# Nanobody variants against a Pseudomonas spore coat protein U domain

The target is a spore coat protein U domain-containing protein from Pseudomonas.

Target sequence: MKTFFALSLTSLILATGEASAACTNITNTYSGTVPANSYVIAQGPFTVTGANGCRQANISSTIAPIGAGAPPKLFIDRLTGSAWTEVSGGTGRTASALGQLGTYRVRHVNNLNVSRQYSGTTRYGK

Starting nanobody, numbered sequentially: QLQLVETGGGLVKPGGSLRLSCVVSGFLINKYYMAWVRQAPGKELEWVSIIDGSGTNTFYEDSVRGRFTISTDNAKNTLYLQMSSLKPEDTAVYYCARERYDSSRGTSLLDPWGQGTQVTVSS

Every structure and effect reported here comes from computational prediction, not measurement.

## Trial 1

In p.Phe59Tyr + p.Ser108Asn, the original CDR2 phenylalanine rests against target Ile41 and Pro45. The CDR3 serine touches target Trp84, pairs with its backbone and hydrogen-bonds to target Arg105. Predicted affinity decreases sharply. No reliable binding pose emerges, so either edit could be responsible.

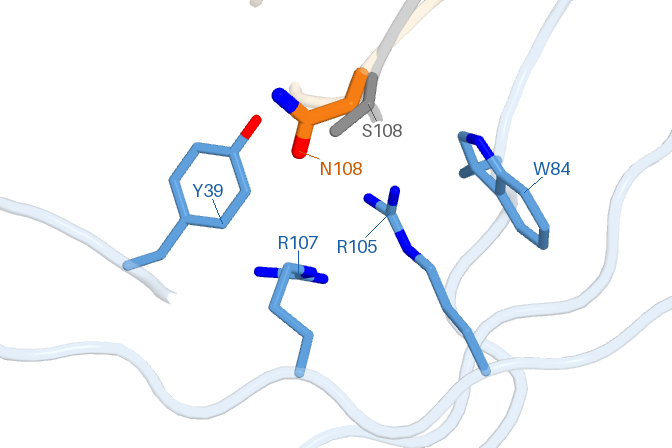
Binder p.Ser108Asn near target Trp84 and Arg105, with the old side chain gray, the new one orange and target residues blue. Dashes in these pictures mark polar contacts in a single prediction; the discussion ignores those that don't recur across predictions.

## Trial 2

Before p.Glu99Met + p.Thr107Val, both in CDR3, the glutamate forms a salt bridge with target Arg105 and a hydrogen bond with target Tyr39, while the threonine grazes target Trp84. The pair is predicted to be very damaging. The binder's placement becomes uncertain, plausibly because methionine cannot supply the charge.

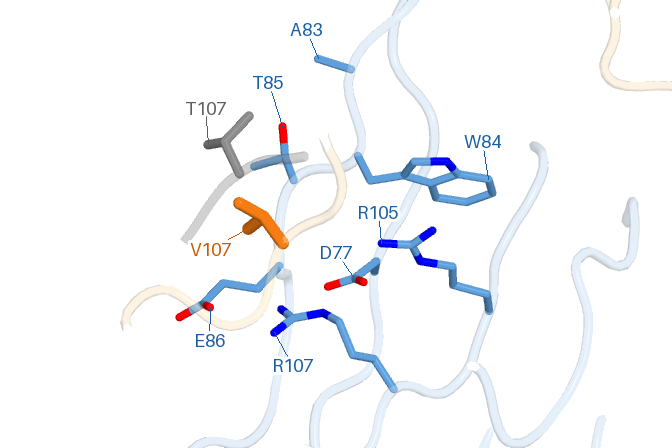
Binder p.Thr107Val overlaid on the parent's pose, near target Trp84, Thr85 and Glu86.

## Trial 3

With p.Phe59Leu + p.Leu109Gln, two hydrophobic contacts change: the phenylalanine's with target Ile41 and Pro45, and the CDR3 leucine's with target Ala83. The modelled interaction gets weaker. There is no dependable pose, but a smaller side chain and a more polar one may cover these surfaces less well.

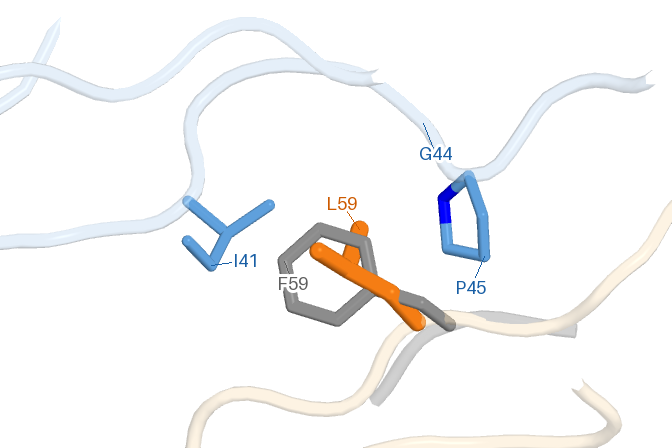
Binder p.Phe59Leu beside target Ile41, Gly44 and Pro45.

## Trial 4

The edits p.Glu99Ile + p.Tyr101Gln replace the acid bonded to target Tyr39 and Arg105, and a CDR3 ring lying against target Tyr39 and Arg107. This is computed to be highly unfavorable. No convincing complex results, and lost charge pairing and aromatic packing could both contribute.

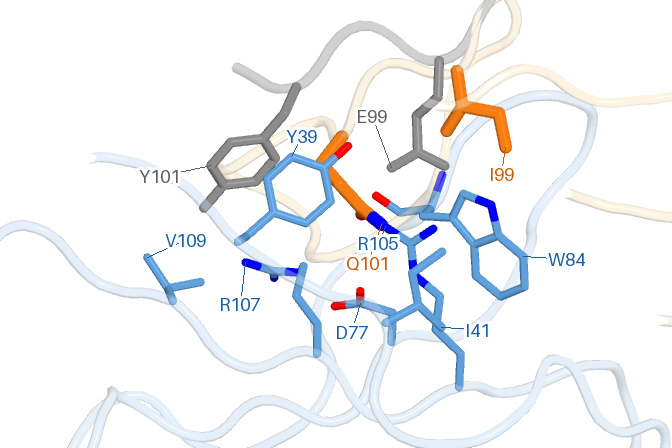
Binder p.Glu99Ile + p.Tyr101Gln overlaid on the parent's pose, near target Tyr39, Arg105 and Arg107.

## Trial 5

Next, p.Phe59Trp + p.Gly106Val enlarges the ring against target Ile41 and Pro45 and replaces a CDR3 glycine that pairs backbone to backbone with target Glu86. The combination is expected to reduce affinity greatly. The pose is unresolved; tryptophan might crowd its site, or valine might distort the loop.

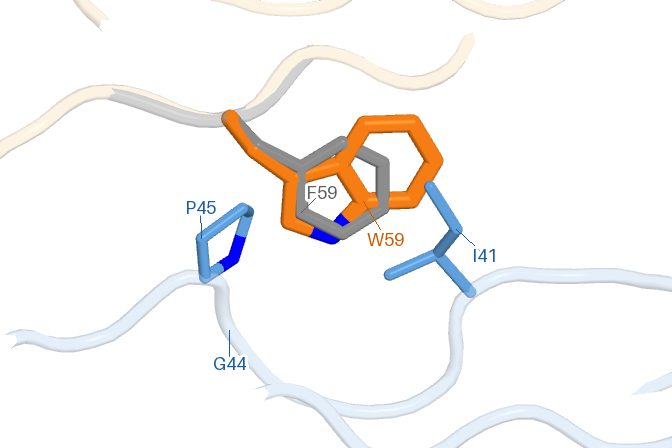
Binder p.Phe59Trp overlaid on the parent's pose, beside target Ile41, Gly44 and Pro45.

## Trial 6

In p.Gly53Arg + p.Ser108Tyr, the outgoing CDR2 glycine has no consistent target contact, and the serine engages target Trp84 and Arg105. Predicted affinity increases substantially, and this variant becomes the parent.

Binder Arg53 hydrogen-bonds to target Ser38 and the backbone of target Tyr39. Binder Tyr108 gives up the bond to target Arg105 but keeps the backbone pairing, and lies against target Tyr39, Trp84 and Arg107. Binder Glu99 also gains a hydrogen bond to target Trp84. Arginine's reach and a ring suited to this aromatic and cationic patch may both help, though their contributions cannot be separated.

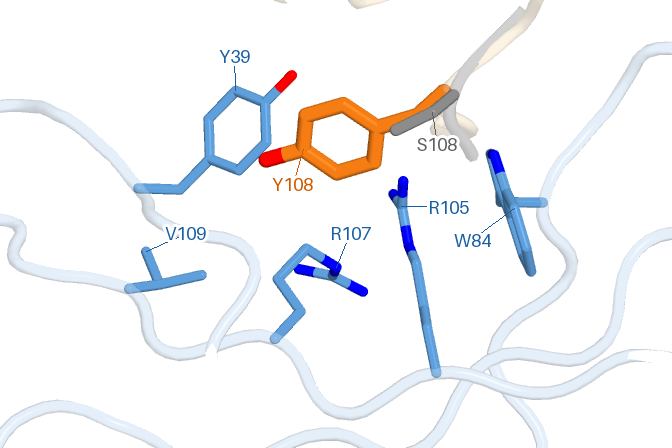
Binder p.Ser108Tyr among target Tyr39, Trp84, Arg105 and Arg107.

## Trial 7

The pair p.Arg53Ser + p.Tyr108Ala shortens the arginine bonded to target Ser38 and Tyr39, and the tyrosine against target Tyr39, Trp84 and Arg107. The modelled interaction gets much weaker. The binder cannot be placed reliably, perhaps because the short side chains no longer reach those partners.

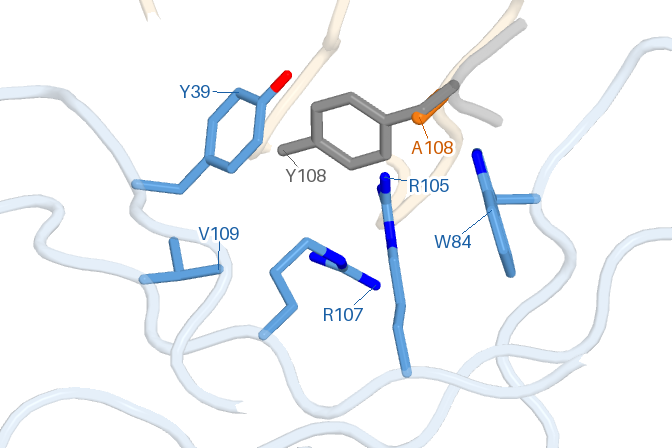
Binder p.Tyr108Ala near target Tyr39, Trp84 and Arg107.

## Trial 8

Before p.Glu99Ala + p.Tyr108Met, both residues contact target Tyr39 and Trp84, with the glutamate also engaging target Arg105 and the tyrosine target Arg107. The change is predicted to be severely damaging. No trustworthy pose remains. Alanine cannot form a salt bridge, and flexible methionine may be a poor substitute for a flat ring.

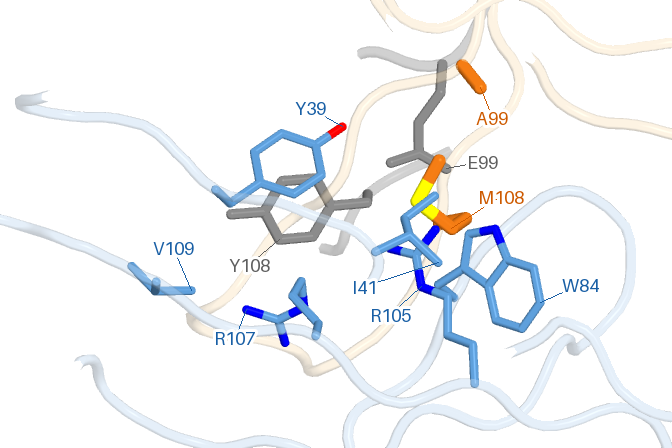
Binder p.Glu99Ala + p.Tyr108Met overlaid on the parent's pose, near target Tyr39, Trp84 and Arg105.

## Trial 9

In p.Tyr33Ile + p.Thr107Arg, the original CDR1 tyrosine covers target Tyr39, Val40 and Ile41 and hydrogen-bonds to the last one's backbone. The threonine only brushes target Trp84. Predicted affinity decreases steeply.

Binder Ile33 still touches target Tyr39 and Ile41 but loses the hydrogen bond and target Val40. The new arginine meets target Ala83, binder Phe59 gains contact with target Ile41, and binder Arg53 loses its bond to target Tyr39. The lost bonds along this target strand probably outweigh the added packing.

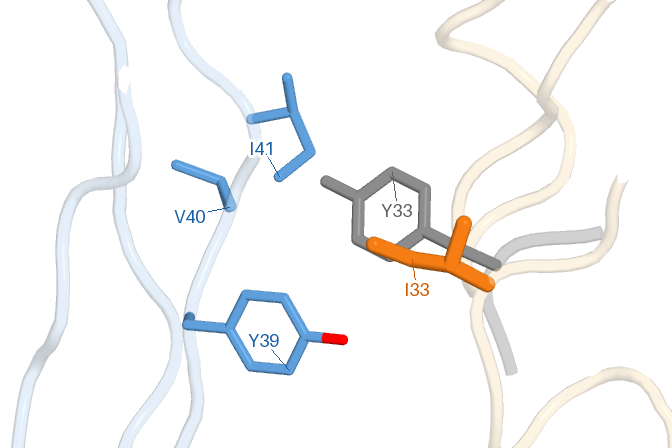
Binder p.Tyr33Ile beside target Tyr39, Val40 and Ile41.

## Trial 10

Here p.Tyr33Ile + p.Leu110Gln changes the same tyrosine on target Tyr39 to Ile41, plus a CDR3 leucine whose backbone pairs with target Ser82. The result is computed to be strongly unfavorable.

Binder Ile33 again lacks the hydrogen bond, and binder Gln110 merely skims target Ser82 and Trp84. Binder Thr107 now touches target Thr85 and binder Tyr108 bonds to target Arg107, apparently too little to replace two bonds to the target's backbone.

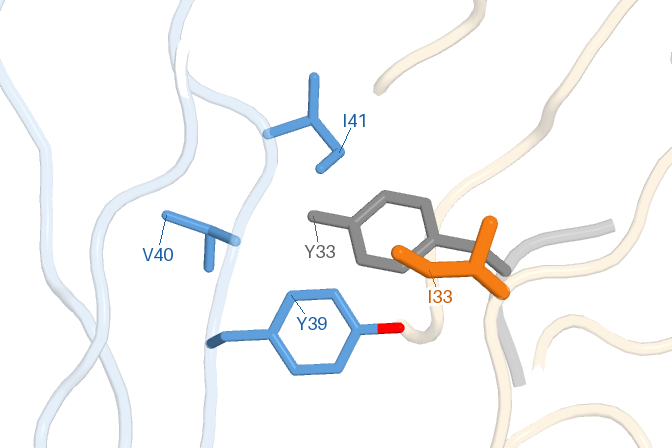
Binder p.Tyr33Ile with target Tyr39, Val40 and Ile41.

## Trial 11

With p.Tyr108Trp + p.Leu109Phe, larger residues replace the tyrosine on target Tyr39, Trp84 and Arg107 and the leucine on target Ala83. This is expected to reduce affinity markedly. No clear binding arrangement is found; this stretch of CDR3 may lack room for one or both replacements.

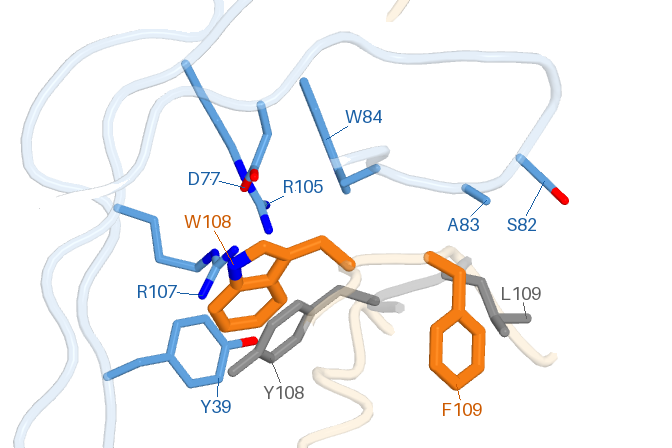
Binder p.Tyr108Trp + p.Leu109Phe overlaid on the parent's pose, near target Tyr39, Ala83 and Trp84.

## Trial 12

The edits p.Tyr33Ile + p.Tyr108Phe alter the tyrosine along target Tyr39 to Ile41 and the one against target Tyr39, Trp84 and Arg107. The modelled interaction gets far weaker.

Binder Phe108 preserves the tyrosine's contacts, whereas binder Ile33 loses the same ones as before. Binder Phe59 gains contact with target Ile41, but the bonds from binder Arg53 to target Tyr39 and binder Glu99 to target Trp84 disappear. Common to three large setbacks, p.Tyr33Ile is the likelier cause, although it is never tested alone.

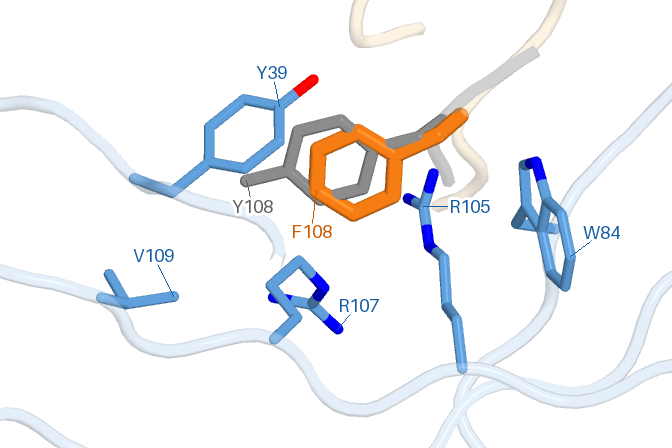
Binder p.Tyr108Phe among target Tyr39, Trp84 and Arg107.

## Trial 13

In p.Glu99Asp + p.Thr107Leu, the outgoing glutamate engages target Tyr39, Trp84 and Arg105, and the threonine lightly touches target Trp84. The pair is predicted to be advantageous, and both edits carry forward into the new parent.

Binder Asp99 keeps the salt bridge to target Arg105 and the bond to target Trp84 but leaves target Tyr39. Binder Leu107 makes no persistent contact. Binder Tyr108 gains a hydrogen bond to target Arg107 and binder Asp62 settles against target Lys126, while binder Arg53 loses its bond to target Ser38. The shorter acid may let CDR3 sit better, but the contacts do not clearly explain the gain.

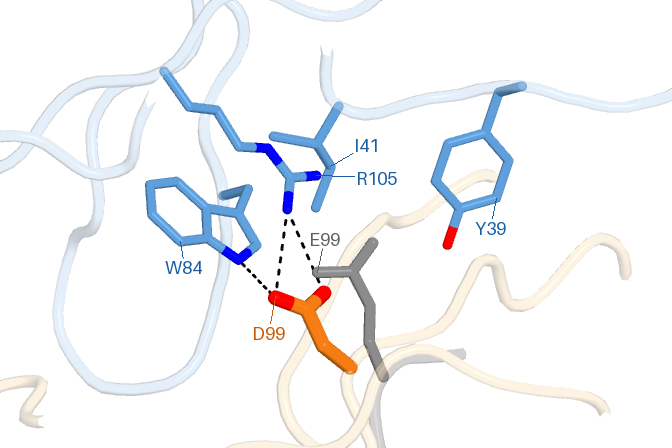
Binder p.Glu99Asp near target Tyr39, Trp84 and Arg105.

## Trial 14

Before p.Arg53Phe + p.Leu110Gly, the arginine bonds to the backbone of target Tyr39, and the leucine touches target Ser82 and pairs with its backbone. Predicted affinity decreases greatly. The pose becomes uncertain. A phenylalanine side chain cannot donate that hydrogen bond, and glycine may loosen CDR3.

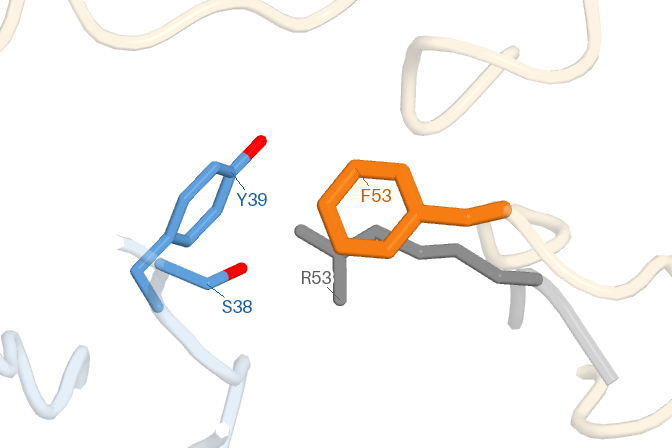
Binder p.Arg53Phe beside target Ser38 and Tyr39.

## Trial 15

The pair p.Tyr108Val + p.Leu110Gln replaces the tyrosine engaging target Tyr39, Trp84 and Arg107 and the leucine paired with target Ser82. It is computed to be very unfavorable.

Binder Val108 has no stable contact, and target Ala83 is only grazed by binder Gln110 and released by binder Leu109. Binder Asp62 also loses its packing against target Lys126. Binder Leu45, Arg53 and Asp99 gain contacts with target Ser82, Ser38 and Tyr39 respectively, but losing the CDR3 backbone pairing probably matters more.

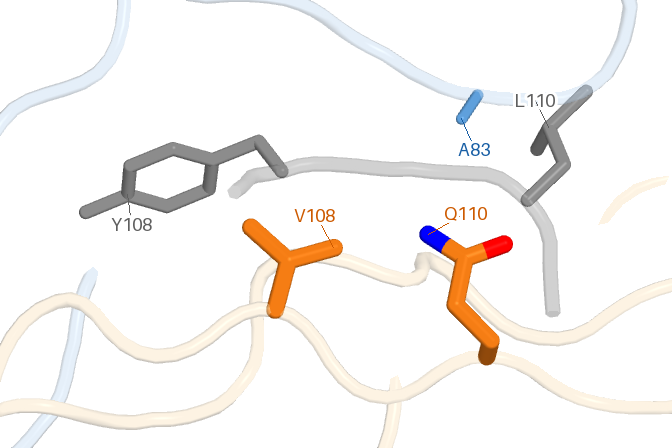
Binder p.Tyr108Val + p.Leu110Gln near target Ala83, with the parent overlaid on the new pose.

## Trial 16

In p.Asp99Trp + p.Tyr108Asp, the original aspartate bonds to target Trp84 and Arg105, and the tyrosine rests against target Tyr39, Trp84 and Arg107. The swap is predicted to be highly damaging. No credible pose emerges, suggesting that an acid and a ring cannot simply trade places here.

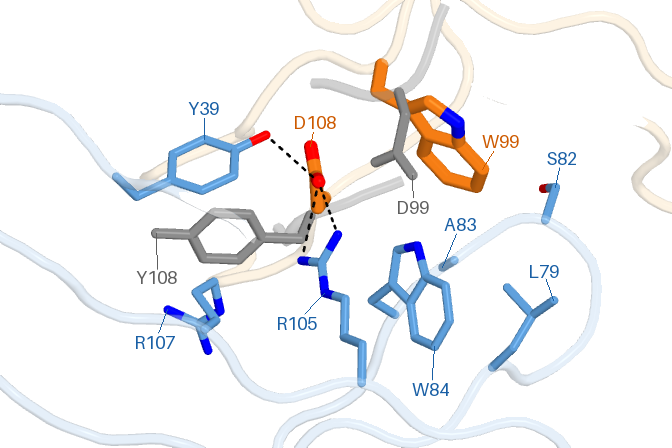
Binder p.Asp99Trp + p.Tyr108Asp near target Tyr39, Trp84, Arg105 and Arg107.

## The best design and what the target wants

The best design comes from trial 13 and carries p.Gly53Arg + p.Glu99Asp + p.Thr107Leu + p.Ser108Tyr. Its interface is confidently modelled, and its predicted affinity is far above that of the start.

Final sequence: QLQLVETGGGLVKPGGSLRLSCVVSGFLINKYYMAWVRQAPGKELEWVSIIDRSGTNTFYEDSVRGRFTISTDNAKNTLYLQMSSLKPEDTAVYYCARDRYDSSRGLYLLDPWGQGTQVTVSS

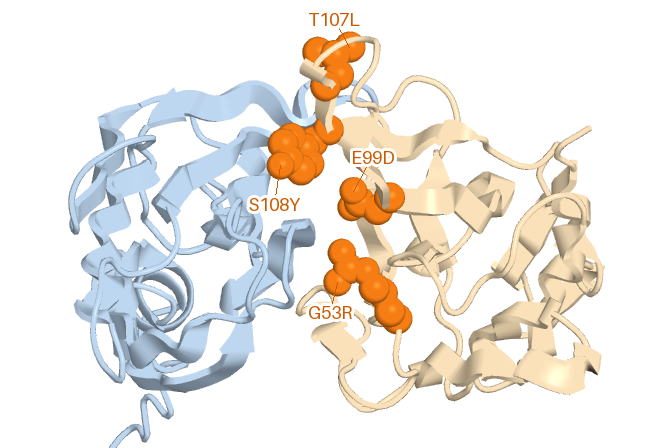
The final complex, with the target pale blue, the binder pale orange and side chains that differ from the start as orange spheres.

Because all edits come in pairs, preferences at single positions are inferences. In the binder's CDR3, the predictions favor an acid at 99 facing target Arg105, with aspartate doing best alongside Leu107. They also favor tyrosine at 108 against target Tyr39, Trp84 and Arg107, and leucines at 109 and 110, with backbone pairing to target Ser82 and Trp84 intact.

Along target Tyr39 to Ile41, they favor side chains that can hydrogen-bond to the backbone, as binder Tyr33 and Arg53 do. Binder Trp47, Ile50 and Phe59 provide hydrophobic cover around target Gly44 and Pro45, and binder Asp62 pairs with target Lys126, though only position 59 is varied among these four.

The predictions argue against removing the binder's charge at 99, putting isoleucine at 33, replacing the ring at 108 with a small or acidic residue, or exchanging Leu110 for glutamine or glycine. Bulk alone is no guide either, since every variant with tryptophan at 59, 99 or 108 is predicted to bind much more weakly.